User: The target is the bacterial nucleoid-associated protein DRG37_04455: MCAKAGLDRNVVLLFYQCMSFNMNELLTQLKNIQSRIKEIQARLGDKTVDAEAGGGMVRVTLTGRQELKEIKLDPICVDKRDIPMLEDLILAAVNQGIKKSRELASEELKDLAGGLPIPIDLF

The starting nanobody, numbered sequentially along its chain, is: QVQLQESGGGLVQAGGSLRLSCAASGSIPSNDLAGWYRQAPGKQREFVAISPGGRTMYAGSVKGRFTISRDNAKNTVYLQMNSLEPEDTAVYYCNVDKGGGSYWGQGTQVTVSA

Predicted complex (target, then binder):
Amino acid sequence: MCAKAGLDRNVVLLFYQCMSFNMNELLTQLKNIQSRIKEIQARLGDKTVDAEAGGGMVRVTLTGRQELKEIKLDPICVDKRDIPMLEDLILAAVNQGIKKSRELASEELKDLAGGLPIPIDLF
Amino acid sequence: QVQLQESGGGLVQAGGSLRLSCAASGSIPSNDLAGWYRQAPGKQREFVAISPGGRTMYAGSVKGRFTISRDNAKNTVYLQMNSLEPEDTAVYYCNVDKGGGSYWGQGTQVTVSA
């Protein structure tokens, strides 16, 4: 459809320039996406979520990158005769915190995603 | 997507008994943390009983009088309350931690008269 006879040298040169422009455009878009991901990762590290278990007997704080920042225990849940109960409370609080941290990350990625499937685990 | 509905509250005289029920709209695996909390007027919500995976822990004020239990086939958590005292008057809430989420019911009123 778009073939043009008699301009093979000029058509090849123009096609090469179009391919170079498209590659440069692609590389620029990739660099912009990388910069946006880096910015989001930094913002997530500065944000926190809180979670608790046992009506507040265990409270945890995580960053938006799923990093534990703080664990607070109410002394009522610390009993040397029942360590498994304490472990269960801590597990419950931490798992809830991880879910909240992933939700926070998902909200931050919505603007970047624009149709891109970006796994939350990359952060 | 777990919805919790408490029932079984009401008015009872001191020394009486009540059984609270908390029906869940989804399954409650045996390893999930289930518990009961209460809030008296003008006071902070306080822990009453929890039951992670068949283990139980009770507030000192109810130990020996209250029993938490679960029926996973009915997706229901219970609180059997015996030897009730006027100080047990409160709105009772159930709580279930499931799949990283924490779910609360709307509460049921328990009133213990002297």
């Amino acid at each position: 459809m778009c073939a043009k006879a008699g301009l093979d040298r000029n058509v090849v040169l123009l096609f090469y320039q179009c391919m170079s422009f498209n590659m440069n455009e692609l590389l620029t878009q990739l660099k912009n996406i990388q910069s946006r991901i880096k910015e989001i990762q930094a913002r997530l590290g500065d944000k926190t979520v809180d979670a608790e278990a046992g009506g507040g007997m265990v409270r945890v704080t995580l960053t938006g990158r799923q990093e534990l920042k703080e664990i607070k225990l109410d002394p009522i849940c610390v009993d040397k005769r029942d360590i498994p109960m304490l472990e269960d409370l801590i597990l419950a609080a931490v798992n809830q915190g991880i879910k909240k941290s992933r939700e926070l990350a998902s909200e931050e990625l919505k603007d970047l995603a624009g149709g891109l499937p970006i796994p939350i685990d990359l952060f | 997507q777990v919805q919790l509905q408490e029932s079984g509250g009401g008015l009872v005289q001191a020394g009486g008994s009540l059984r609270l029920s908390c029906a869940a709209s989804g399954s409650i695996p045996s390893n999930d943390l289930a518990g009961w909390y209460r809030q008296a007027p003008g006071k902070q919500r306080e822990f009453v009983a929890i039951s992670p995976g068949g283990r139980t822990m009770y507030a000192g004020s109810v130990k020996g009088r209250f029993t938490i239990s679960r029926d996973n086939a009915k997706n229901t958590v219970y609180l059997q309350m015996n030897s009730l005292e006027p100080e047990d008057t409160a709105v009772y809430y159930c709580n279930v931690d499931k799949g990283g989420g924490s779910y609360w019911g709307q509460g049921t009123q328990v009133t213990v008269s002297a």

Which site is involved?

Expert: A target surface with helical residues such as M85, D88, A92 and K99, strand residues such as A53 and M57, and adjoining loops. All structures and binding effects here are computed, and none is an experimental finding. The starting nanobody has no reliable placement.

User: In the first trial, would L33→M, G100→D and Y103→K make binding weaker or stronger?

Expert: Probably neither; the predictions are roughly equal. The placement stays uncertain, so the start remains the best design so far.

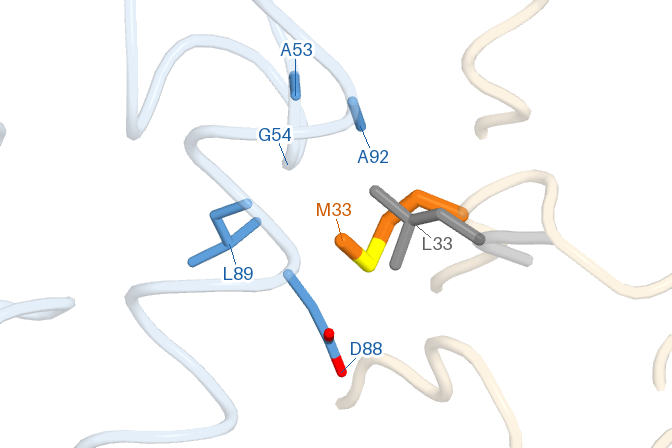
L33→M near target D88 and L89, with old side chains gray, new ones orange and target residues blue. Dashes in these pictures mark polar contacts in a single prediction; the description keeps to bonds found in a majority of the models.

User: Should I expect I50→M, P52→D and D97→H to boost binding?

Expert: No, expect a decline. Without a trustworthy pose, contacts cannot explain it.

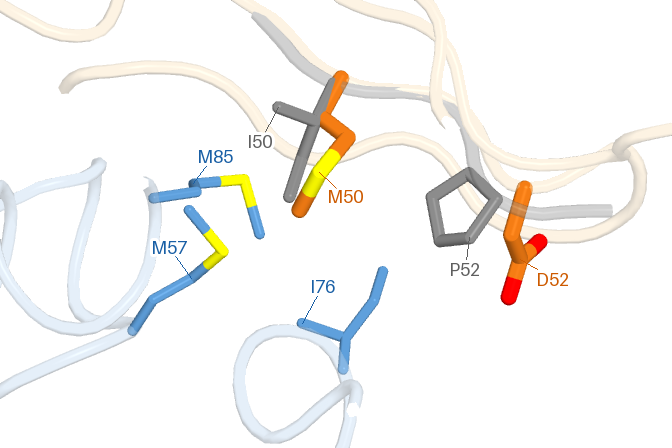
I50→M and P52→D with target M57, I76 and M85, the old binder overlaid on the new pose.

User: Would R55→H and S102→D hurt the binder's grip?

Expert: Yes, the predicted grip weakens. The pair makes the binder more negative, but no dependable contacts link that to the loss.

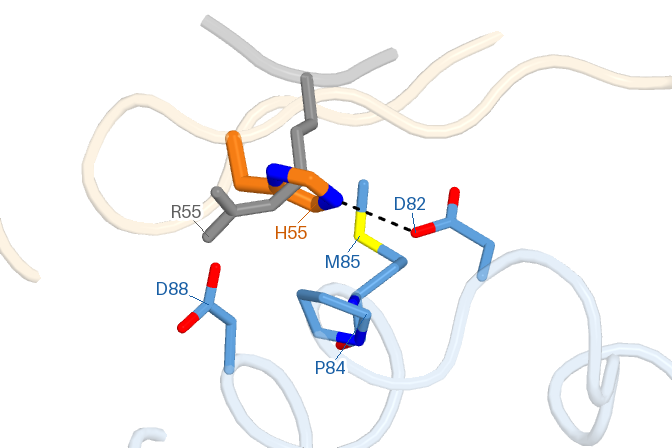
R55→H with target D82, P84 and M85.

User: Do P52→W, D97→N and G100→S enhance affinity?

Expert: No, predicted affinity is comparable. The binder still finds no settled position.

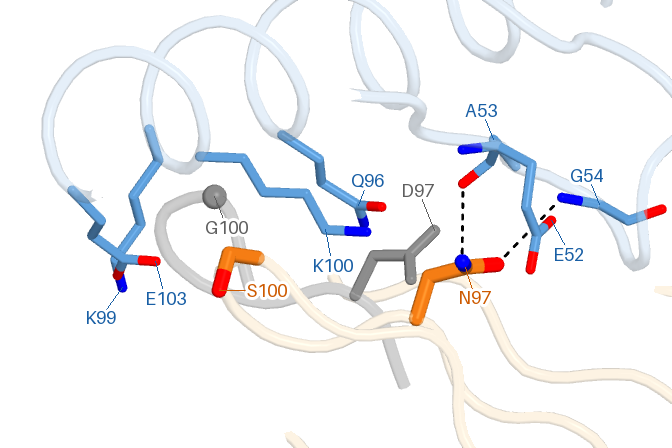
D97→N and G100→S with target A53, Q96 and K99.

User: Weaker or stronger with D97→A and G99→L?

Expert: Weaker, the model suggests. CDR3 becomes more hydrophobic, yet no clear interface emerges.

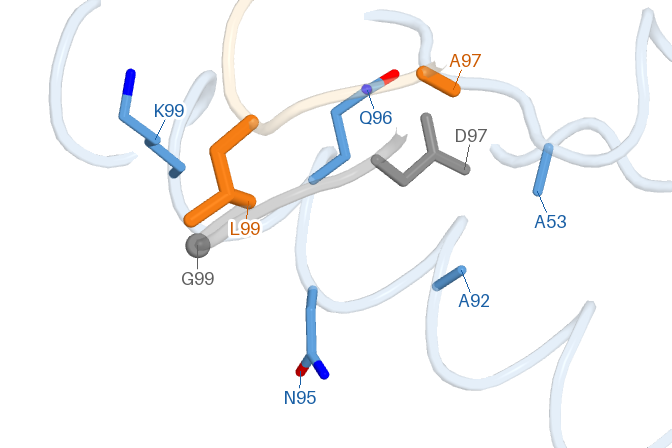
D97→A and G99→L with target A92, N95 and Q96.

User: Should I expect a boost from P52→M, R55→W and T56→Y?

Expert: No, a decline is expected. These bulky CDR2 residues leave the pose unresolved and the cause unknown.

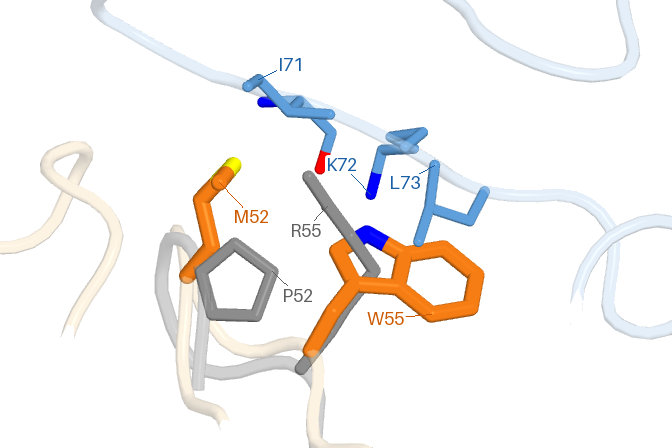
R55→W and P52→M with target I71, K72 and L73, the old binder overlaid on the new pose.

User: Would P52→S and G101→N hurt the grip?

Expert: No, the predicted grip improves greatly, and a credible pose appears. Binder S52 rests against target M85 and D88, hydrogen-bonding to D88, while binder N101 packs against and hydrogen-bonds to target K99. These small polar side chains plausibly anchor two loops, though their separate shares are unknown. Both carry forward in the best design so far.

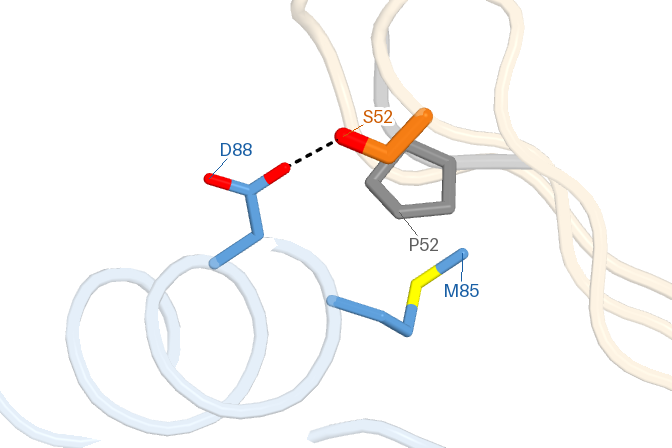
P52→S with target M85 and D88.

User: Do I50→M and T56→V enhance affinity over that design?

Expert: No, computed affinity is similar. Binder M50 keeps isoleucine's contacts with target M85 and L89 and also reaches target M57, without evident benefit. Binder position 56 only grazes target D82 and M85 either way. Neither substitution is kept.

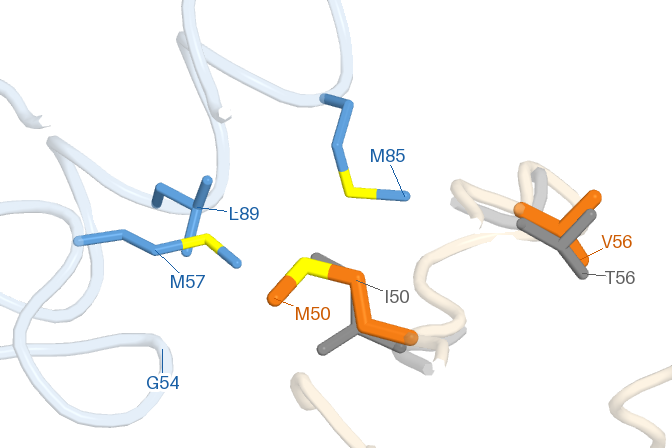
I50→M and T56→V with target M57, M85 and L89.

User: Would S52→Q, T56→V and S102→R bind weaker or stronger?

Expert: Much weaker, by prediction, and the pose becomes unreliable. Glutamine may be too long to reproduce serine's hydrogen bond to target D88. However, arginine also brings bulk and charge where binder S102 brushed target Q96, so the blame is uncertain.

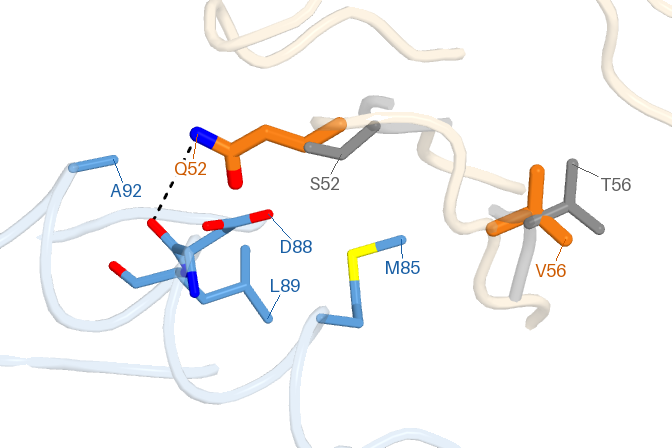
S52→Q and T56→V with target M85, D88 and L89.

User: Should D97→W and S102→N boost binding?

Expert: No, expect a steep decline. Binder D97 only skimmed target A53, G54 and A92, whereas tryptophan presses against E52, A53 and A92. Binder position 102 still just brushes target Q96. The extra packing does not explain the loss, though the large ring may fit poorly.

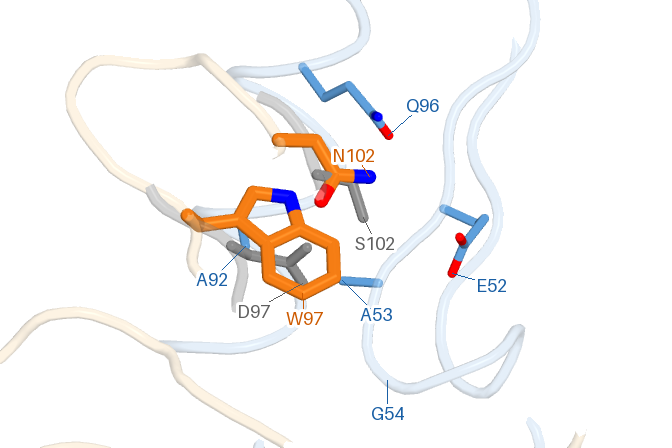
D97→W and S102→N with target E52, A53, A92 and Q96.

User: Would M57→I, G100→N and S102→D hurt the grip?

Expert: Yes, the modelled grip weakens sharply, and the pose is no longer dependable. Binder M57 lay against target M57, C77 and M85, and branched isoleucine may fit there less well. Either CDR3 substitution, both near target Q96, could also be responsible.

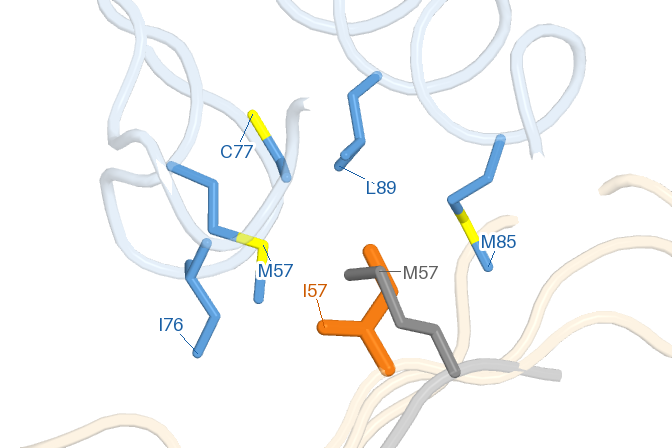
Binder M57→I with target M57, C77 and M85.

User: Do I50→V, D97→N and G100→L enhance affinity?

Expert: No, it is predicted to be comparable. The shorter binder V50 keeps target M85 but loses L89. Binder N97 now packs against target A92, L100 reaches N95 and I98 where glycine made only glancing contacts, and S102 gains a hydrogen bond to Q96. Gains and losses may cancel, and nothing carries forward.

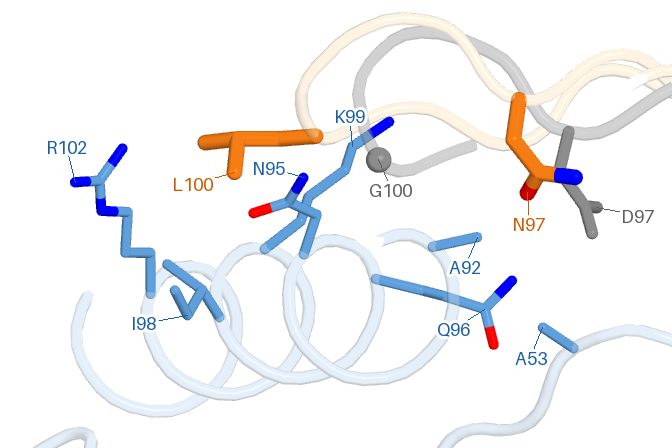
G100→L and D97→N with target A92, N95 and I98.

User: Weaker or stronger with R55→L, M57→Q and S102→A?

Expert: Weaker, most likely. Binder L55 lies against target P84 and M85 but cannot keep arginine's salt bridge to D82. Binder Q57 trades methionine's packing for a hydrogen bond to target I76's backbone, while position 102 stays marginal. Elsewhere, binder L33 and Y37 gain contacts and I50 loses one. The missing salt bridge is a plausible cause, though untested alone.

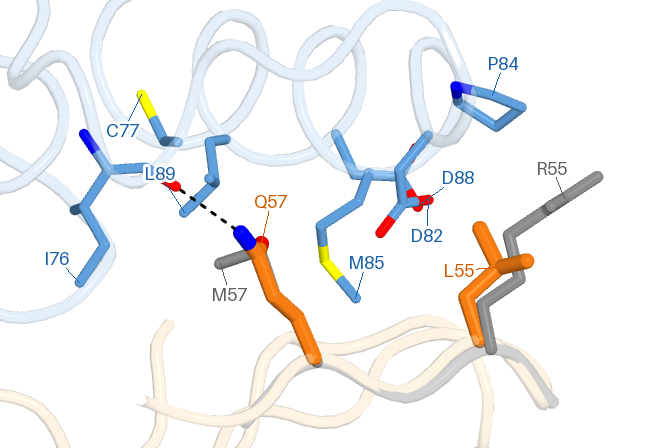
M57→Q and R55→L with target I76, D82 and P84.

User: Should I expect G53→R and G100→A to boost binding?

Expert: Yes, a boost is likely. Binder position 53, previously without steady contact, forms a salt bridge with target D88. The methyl group of binder A100 packs against target N95 and K99, which glycine only skimmed. Binder D97 gains a hydrogen bond to target Q96, although N101 loses its packing against K99. Charge pairing and closer fit may both help, and both substitutions join the best design so far.

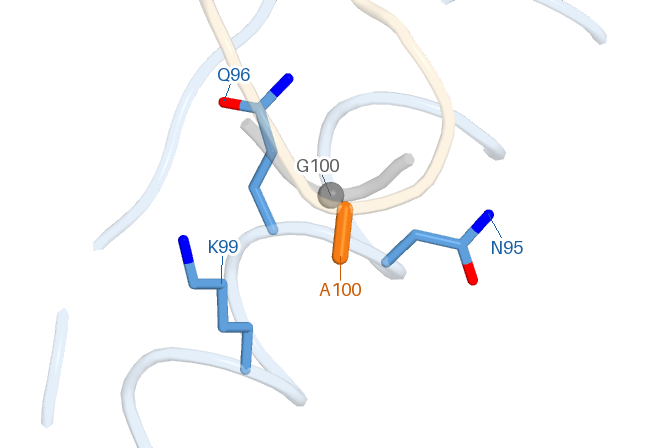
G100→A with target N95, Q96 and K99.

User: Would S51→A and D97→L hurt the grip?

Expert: Yes, binding is predicted to weaken. Binder position 51 loses its faint contact with target M85. Binder L97 packs against target A53 instead of A92 and cannot form aspartate's hydrogen bond to Q96, suggesting that a polar group suits this spot better.

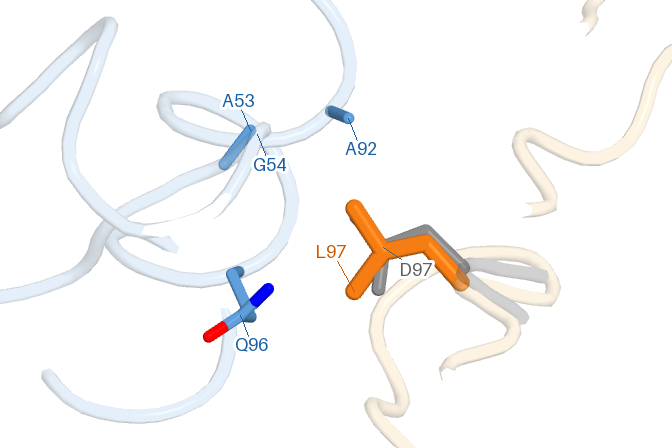
D97→L with target A53, A92 and Q96.

User: Do P29→E, M57→K and G99→D enhance affinity?

Expert: Yes, predicted affinity is enhanced, and all three are kept. Binder K57 swaps methionine's packing for a salt bridge with target D79. That is the likeliest contributor, since binder E29 and D99 make no steady contact, but it is not isolated. The interface also shifts: binder L33 meets target D88, Y37 hydrogen-bonds to G54's backbone, I50 loses L89, and D97 leaves A92 and Q96 for A53.

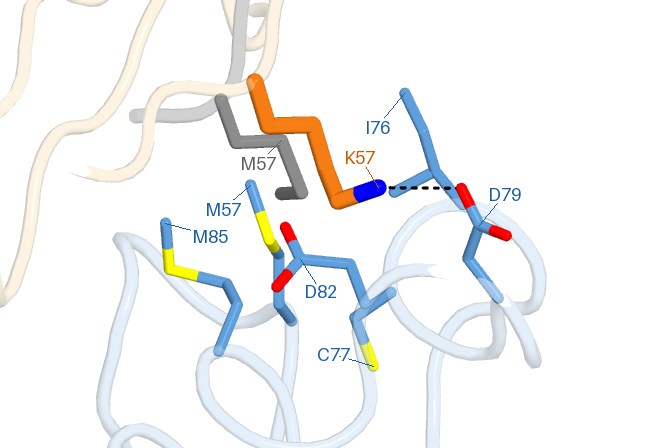
Binder M57→K with target C77, D79 and M85.

User: Which design is best overall?

Expert: That last one, with a confidently modelled interface and far better predicted binding than the start: QVQLQESGGGLVQAGGSLRLSCAASGSIESNDLAGWYRQAPGKQREFVAISSRGRTKYAGSVKGRFTISRDNAKNTVYLQMNSLEPEDTAVYYCNVDKDANSYWGQGTQVTVSA

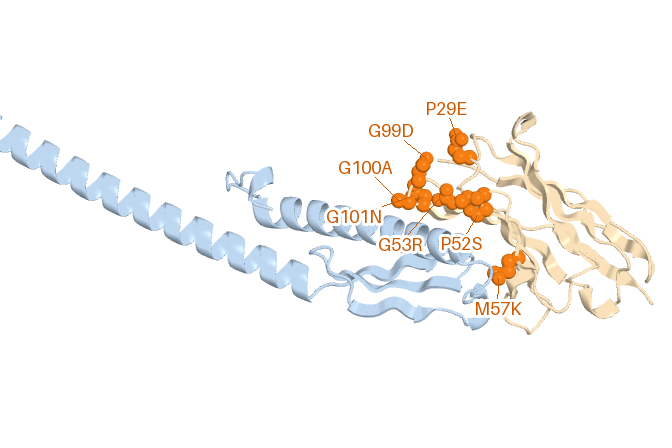
The final complex, with the target pale blue, the binder pale orange and side chains differing from the start as orange spheres.

User: What does this target want from a binder?

Expert: The predictions favor positive CDR2 side chains facing its aspartates: binder R53 to target D88, R55 to D82 and K57 to D79. They also favor small polar S52 against target D88, and hydrophobic L33 and I50 against L89 and M85.

In CDR3, compact residues fare well: binder A100 against target N95 and K99, N101 hydrogen-bonding to K99, and D97 to G54's backbone. Framework aromatics complete the interface, with binder F47 against target M57 and I76, and Y37 and W104 at the G54–G55 loop.

The predictions argue against enlarging binder S52, putting large hydrophobic residues at 97 or removing the charge at 55, although each warning rests on substitutions made in combination.